# Mutations of a minibinder against a Methanobacterium adaptin-like domain protein

The target was the clathrin/coatomer adaptor adaptin-like N-terminal domain-containing protein of Methanobacterium.

Target sequence (possibly a single domain): METYSSTPIDQMKLDKDLNGLVKVLQQSDEFLKKEAVRAMGQVGTPACIKYLEKALKDEYPSVRAVALQSIGTLGSHDENTIPEDRIKENIVNLLHDKNWTVRYAAVESLSLLYGEESLDDITPFLLDENPHVKEAVFQAMDNFRKEK

Starting binder sequence: MSKLERLKEFLKKISPEETLMILINIGYAHGIPEEVVEEAKKHKDDPEKLKELVKKYLDNFPEPYREMVKEILEEIEKQ

All structures and binding outcomes below were computed, not measured.

## 1. K3R+E75D

Carrying K3R+E75D, the binder was predicted to bind better than the starting design. In the binder's first helix, Lys3 had donated a hydrogen bond to the backbone of target Glu117. Arg3 instead lay against target Lys88, Asp120 and Asp121 and formed a salt bridge with Asp121, which may have offset the continued proximity of the positively charged Lys88. Binder residue 75, in the fifth helix, made no lasting contact in either form. Arg3 was the likelier contributor, although it was not tested alone. This design became the template.

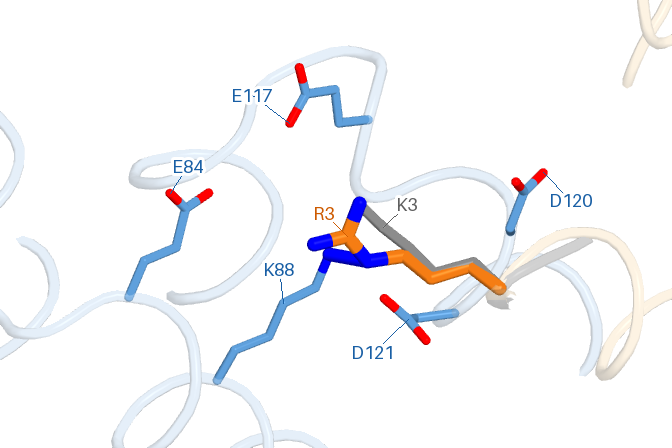
K3R near target Lys88, Glu117, Asp120 and Asp121, with the old side chain in gray, the new one in orange and target residues in blue. Throughout, dashed lines are the polar contacts of just the one model drawn; the text goes by what most predictions agree on, which may be fewer bonds.

## 2. Y65R

Relative to the template, Y65R strongly favored complex formation in the model. Tyr65, in the binder's fifth helix, had hydrogen-bonded to target Asp120. Arg65 formed a salt bridge with that residue, touched target Leu119 and hydrogen-bonded to the backbone of Glu116. Elsewhere, binder Leu4 met target Asp120, and binder His30 lost its hydrogen bond to target Lys148. Charge pairing may have helped in this background, but tyrosine had already supplied a polar partner, so the size of the gain was not fully explained. Y65R was carried forward.

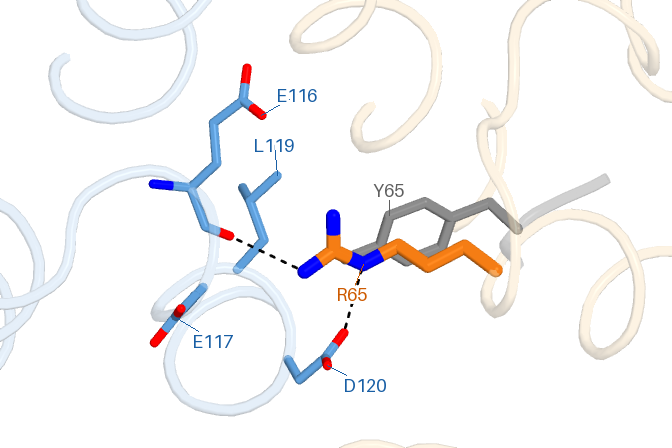
Y65R beside target Glu116, Glu117, Leu119 and Asp120.

## 3. E34D

With E34D, the binder was expected to bind about as well as before. Glu34, in the binder's third helix, had only grazed target Arg145, whereas the shorter Asp34 formed a salt bridge with it. An exposed ion pair may recover little more than the cost of displacing water from its charges. The template was unchanged.

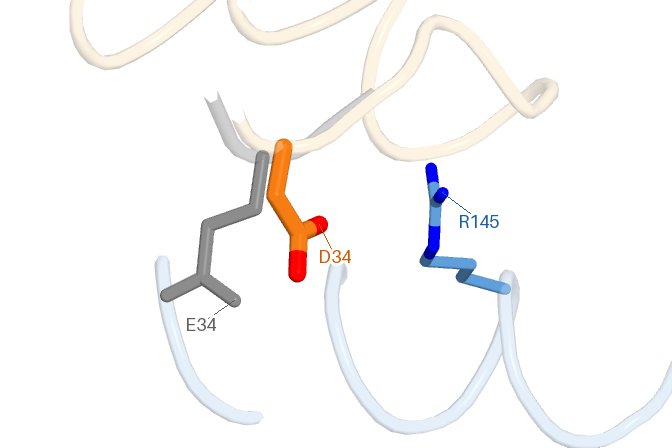
E34D beside target Arg145.

## 4. Y28W+A29V

The Y28W+A29V variant, modelled with the target, appeared to be a stronger binder than the template. Both positions lay in the binder's second helix. Trp28 kept tyrosine's contacts with target Asp142 and Arg145 and added Met141, while giving up the hydrogen bonds to Asp142 and Arg145. Val29 retained alanine's contacts with target Leu119 and Met141 and also reached Phe144.

Fuller coverage of this nonpolar patch probably outweighed the losses, which included binder Asn25's contact with target Met141 and binder Ile32's backbone hydrogen bond to target Arg145. The contributions of the two mutations could not be separated, and both entered the template.

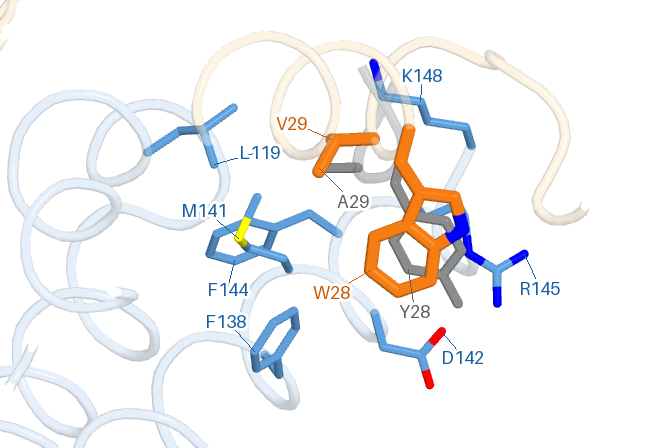
Y28W and A29V among target Leu119, Met141, Asp142, Phe144 and Arg145.

## 5. E18I+V29L

According to the model, E18I+V29L greatly diminished binding. In the template's second helix, Glu18 rested against target Leu127, and Val29 against Leu119, Met141 and Phe144. The variant could not be placed reliably on the target, so its contacts were unknown. Leucine may have been too long for the space that valine filled, but the change at position 18 could also have been responsible. Neither mutation was kept.

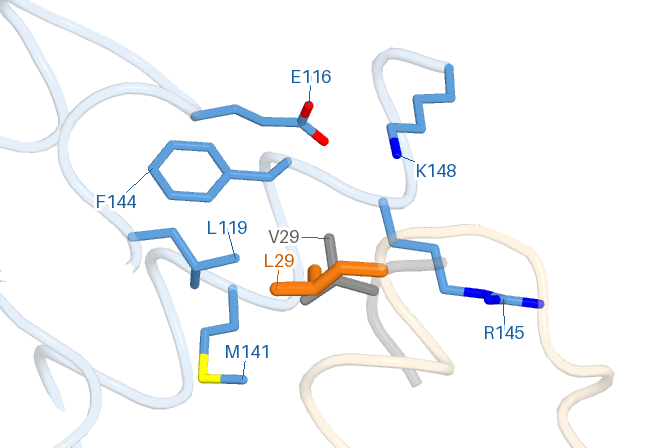
V29L with target Leu119, Met141, Phe144 and Lys148.

## 6. R6Y+E18R

Carrying R6Y+E18R, the binder was severely impaired in predicted binding. Arg6, in the binder's first helix, had formed salt bridges with target Glu89 and Asp121, whereas the neutral Tyr6 made no persistent contact. Binder Arg18 touched target Leu127 as glutamate had, and binder Val29 lost target Phe144. Removing a positive charge from an acidic patch was a plausible cause, though the charge reversal at position 18 may have contributed. The template was retained.

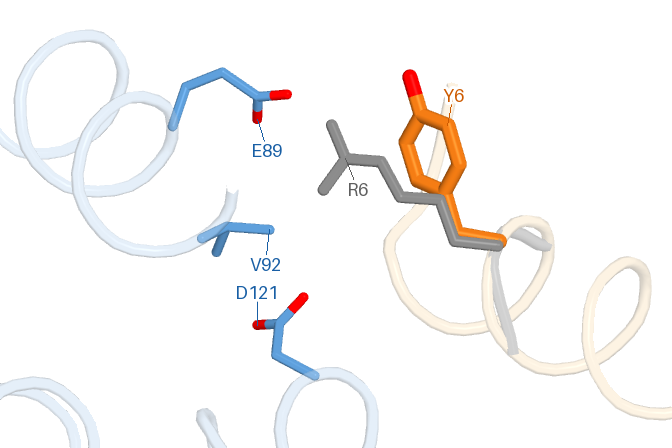
R6Y near target Glu89, Val92 and Asp121.

## 7. R6S+L7F

Relative to the template, R6S+L7F disfavored the modelled complex. Binder Ser6, short and uncharged, lost arginine's salt bridges to target Glu89 and Asp121. Next to it, Phe7 contacted target Asp120 and Pro124 just as leucine had, while binder Phe10 lost target Leu127. The result again suggested a role for the charge at position 6, although the bulkier Phe7 may also have disturbed its neighbors. The pair was discarded.

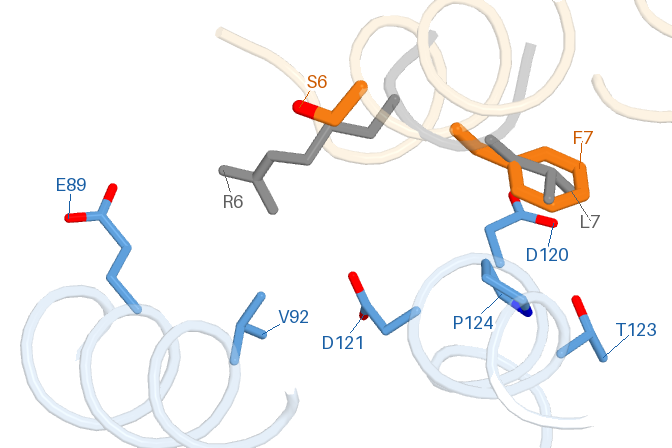
R6S and L7F near target Glu89, Asp120, Asp121 and Pro124.

## 8. L7M+I22V

With L7M+I22V, the binder was predicted to bind much less readily. Binder Met7 preserved leucine's contacts with target Asp120 and Pro124 and added Thr123. In the binder's second helix, Val22 still touched target Leu127, despite being a carbon smaller than isoleucine. However, binder Glu18 lost target Leu127, and binder Val29 lost target Phe144. Either a more flexible residue 7 or a smaller residue 22 could have loosened the fit. Neither was adopted.

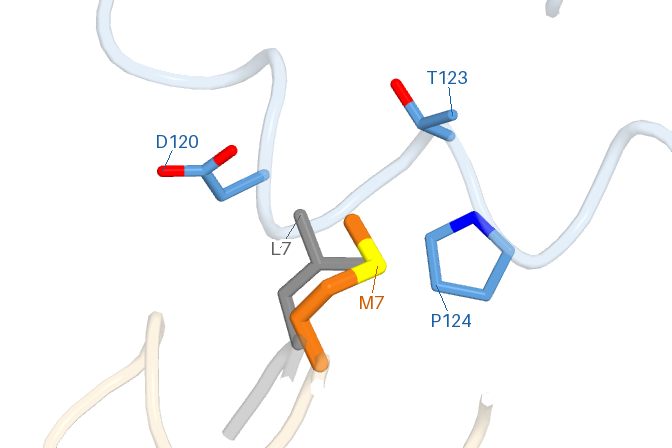
L7M against target Asp120, Thr123 and Pro124.

## 9. F10V

The F10V variant was, as modelled, a far weaker binder. Phe10, in the binder's first helix, had spanned target Pro124 and Leu127, but valine reached only Pro124. A new contact between binder Arg3 and target Asp120 did not compensate. Because this was a single mutation, the loss could be assigned to position 10, where a large side chain was probably needed to shield the nonpolar surface from water. Phe10 stayed in the template.

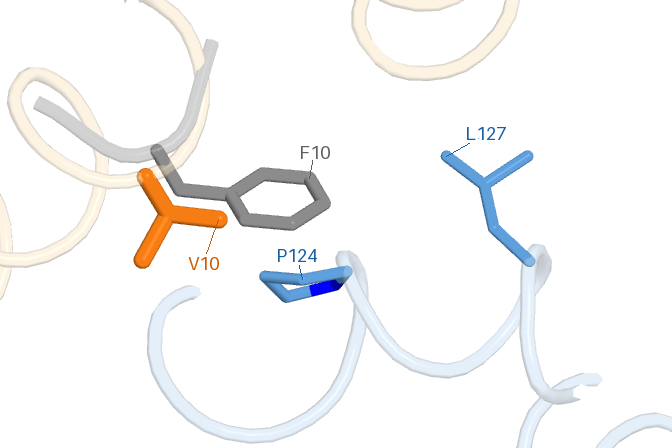
F10V beside target Pro124 and Leu127.

## 10. L4I+W28L

The model indicated that L4I+W28L sharply reduced binding. Residue 4, in the binder's first helix, only brushed target Asp120 before and after. Binder Leu28 kept target Arg145 but lost tryptophan's contacts with Met141 and Asp142. Binder Val29 exchanged target Phe144 for Glu116 and a backbone hydrogen bond to Lys148, and binder Glu34 gained a salt bridge to target Arg145. Loss of the broad indole ring was the likelier cause, though it was not isolated. The template stood.

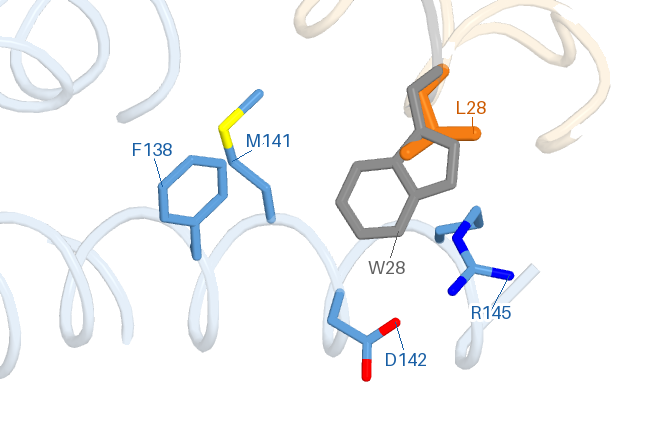
W28L with target Phe138, Met141, Asp142 and Arg145.

## 11. K41R

Carrying K41R, the binder was essentially unchanged in predicted binding. Lys41, in the binder's third helix, had no stable contact with the target, and Arg41 merely skimmed target Phe138. A swap that preserved charge at the edge of the interface probably had little to act on. It was not carried forward.

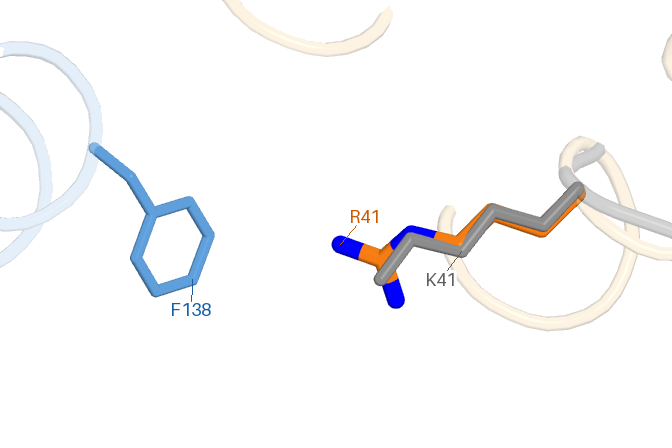
K41R near target Phe138.

## 12. R3L+E18Y

Relative to the template, R3L+E18Y was computed to disfavor complex formation strongly. Binder Arg3 had hydrogen-bonded to the backbone of target Glu117 and touched Asp121, whereas Leu3 met only target Lys88. Binder Tyr18 maintained the contact with target Leu127. Binder Arg6 lost its salt bridge to target Glu89, while binder Trp28 and Ile32 gained backbone hydrogen bonds to target Arg145. Relieving the repulsion from Lys88 may have mattered less than losing the polar contacts, although an effect of Tyr18 could not be excluded. The template was kept.

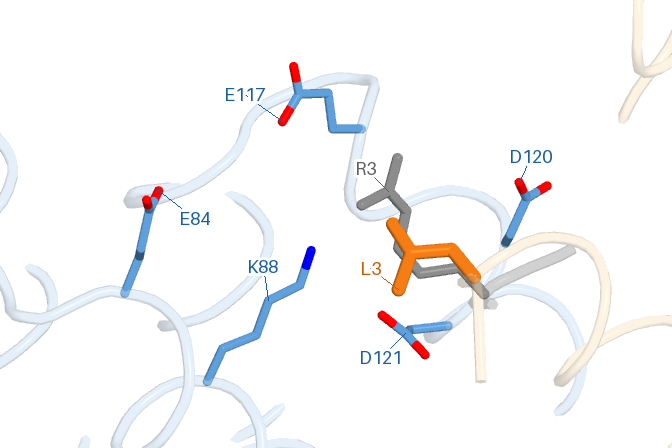
R3L near target Lys88, Glu117, Asp120 and Asp121.

## 13. H30N

With H30N, the binder was expected to engage the target much as before. In the current template, His30 of the binder's second helix hydrogen-bonded to target Lys148, and Asn30 did the same. Both side chains can accept a hydrogen bond from lysine, which probably made them interchangeable here. His30 was retained.

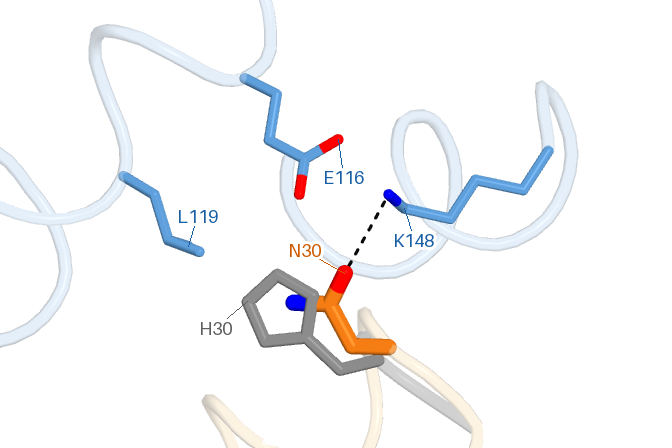
H30N with target Glu116, Leu119 and Lys148.

## 14. R65F

The R65F variant appeared much weaker in the modelled complex. Binder Phe65 lay against target Asp120 but could not replace arginine's salt bridge, and binder Val29 lost target Phe144. A purely nonpolar ring beside the carboxylate probably restricted its access to water without offering a hydrogen bond in return. The mutation was dropped.

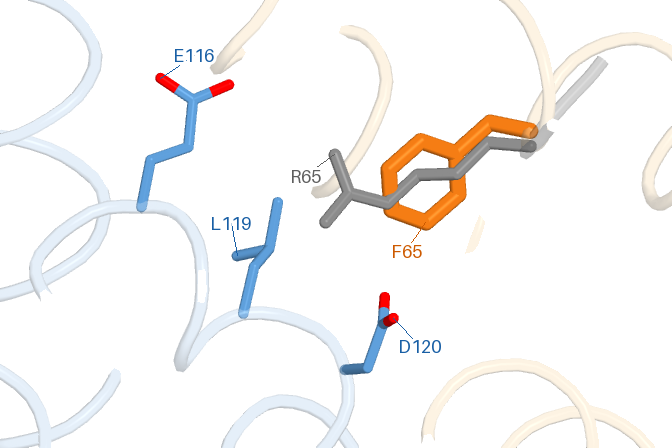
R65F beside target Glu116, Leu119 and Asp120.

## 15. R6Y+I26Q

By the model's estimate, R6Y+I26Q greatly weakened binding. Binder Tyr6 again forfeited the salt bridges to target Glu89 and Asp121. In the binder's second helix, Ile26 had rested on target Thr123. Gln26 touched both Thr123 and Leu119 and hydrogen-bonded to Asp120 and Thr123. Binder Trp28 also gained a backbone hydrogen bond to target Arg145, while binder Val29 lost target Phe144. The new polar contacts did not rescue the design, and burying an amide may itself have been costly. The template was unchanged.

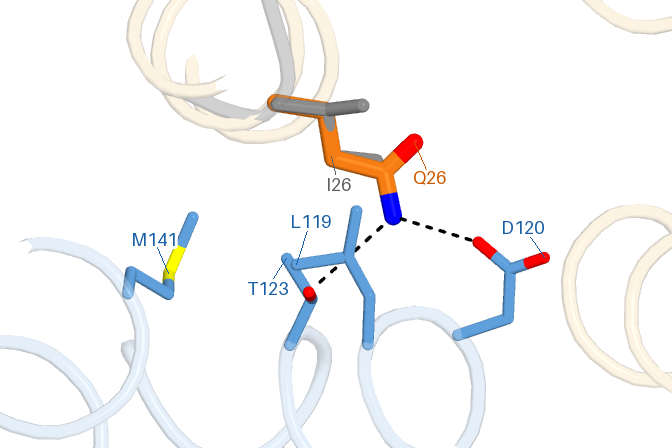
I26Q among target Leu119, Asp120, Thr123 and Met141.

## 16. R65Y

Carrying R65Y, the binder was about level with the template in predicted binding. Binder Tyr65 replaced the salt bridge to target Asp120 with a hydrogen bond and lay against Leu119 and Asp120. Since phenylalanine, which lacks only the hydroxyl, had fared far worse, a hydrogen-bond donor seemed to be the key requirement.

This reversion did not undo the large predicted gain of design 2. The template had since acquired Y28W+A29V, so the advantage of arginine may have depended on background, though the contacts did not show how. Arg65 was retained.

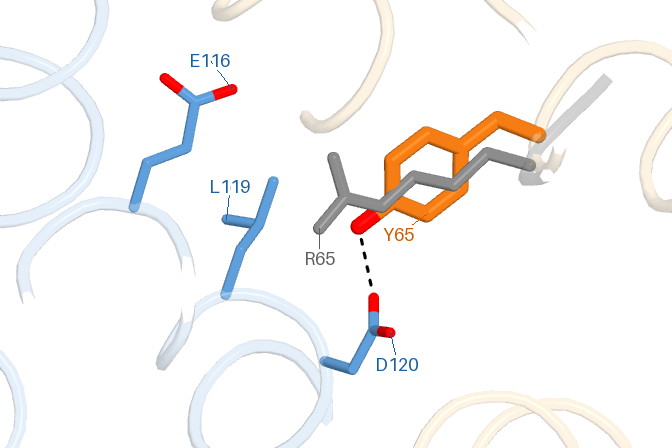
R65Y beside target Glu116, Leu119 and Asp120.

## 17. L4F+E18R

Relative to the template, L4F+E18R was predicted to disfavor complex formation. Binder Phe4 pressed against target Asp120, which leucine had scarcely reached, and binder Arg18 preserved the contact with target Leu127. Binder Trp28 and Ile32 gained backbone hydrogen bonds to target Arg145, and binder Arg3 no longer lay near target Lys88. These contacts did not clearly explain the decline, although a nonpolar ring beside Asp120 recalled R65F. Neither mutation was kept.

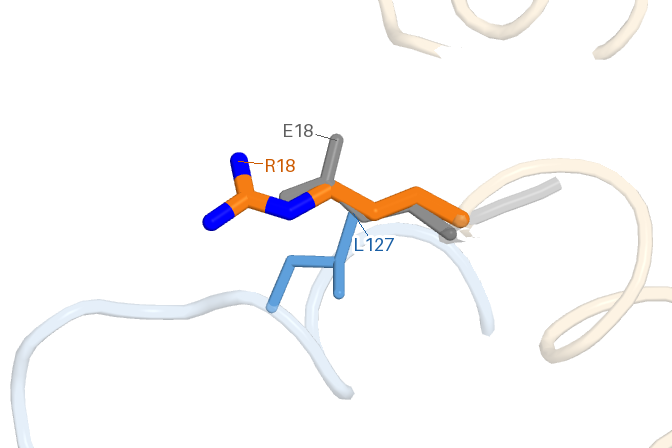
E18R beside target Leu127.

## 18. R3H+W28R

With R3H+W28R, the binder was predicted to bind far less readily. No reliable bound arrangement emerged, so only the template's contacts could guide interpretation. Binder His3, shorter and mostly neutral, may not have reached target Glu117 and Asp121 as arginine had. Binder Arg28 replaced the ring that covered target Met141, Asp142 and Arg145 with a positive charge that Arg145 could repel. Either change might have sufficed, and the template was retained.

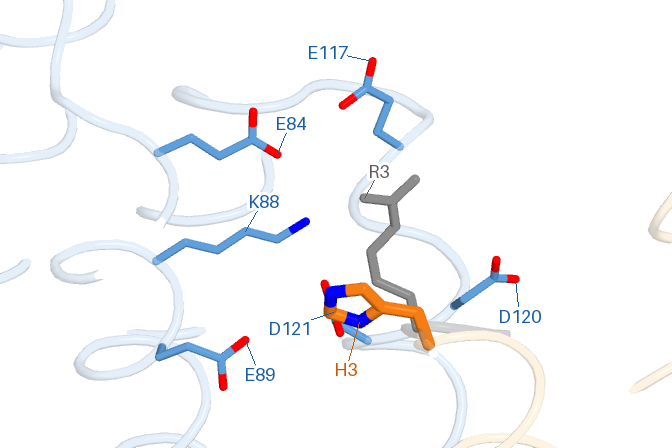
R3H, with the variant superimposed on the template's pose, near target Lys88, Glu89, Glu117, Asp120 and Asp121.

## Final design

The best design overall was design 4, which carried K3R+Y28W+A29V+Y65R+E75D. It was predicted to bind far better than the starting design, and its interface was modelled with confidence.

Final binder sequence: MSRLERLKEFLKKISPEETLMILINIGWVHGIPEEVVEEAKKHKDDPEKLKELVKKYLDNFPEPRREMVKEILEDIEKQ

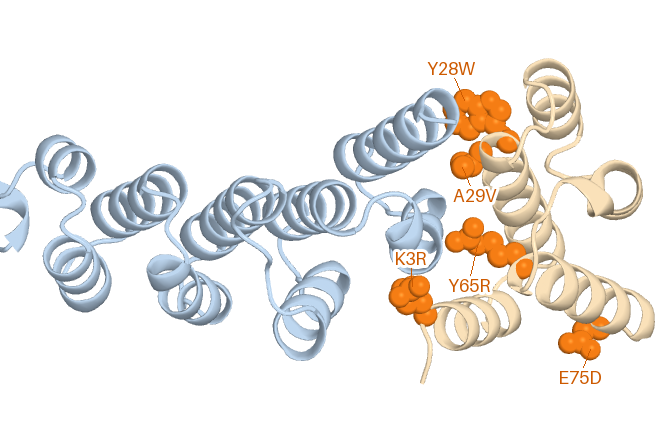
The final complex, with the target in pale blue, the binder in pale orange and side chains that differ from the start as orange spheres.

## What the predictions favored

The predictions favored close nonpolar packing over two target patches. Around target Thr123, Pro124 and Leu127, the binder used Leu7, Phe10, Ile14, Ile22 and Ile26, with the clearest evidence supporting a large side chain at position 10. Around target Leu119, Met141 and Phe144, the preferred combination was a broad aromatic ring at binder position 28 and a compact valine at 29.

The target's acidic residues were best met by positive or hydrogen-bonding side chains. Binder Arg3 and Arg6 faced target Glu89, Glu117 and Asp121, and binder position 65 needed a donor, arginine or tyrosine, for target Asp120. Conservative changes at binder positions 30, 34 and 41 made little predicted difference.

The models argued against shrinking binder Phe10 or placing phenylalanine at position 65. Replacing binder Arg3, Arg6, Leu7, Glu18 or Trp28 also consistently accompanied weaker predicted binding, although each was changed only alongside another mutation. Extra hydrogen bonds and salt bridges at the margins did not make up for disrupting these central contacts.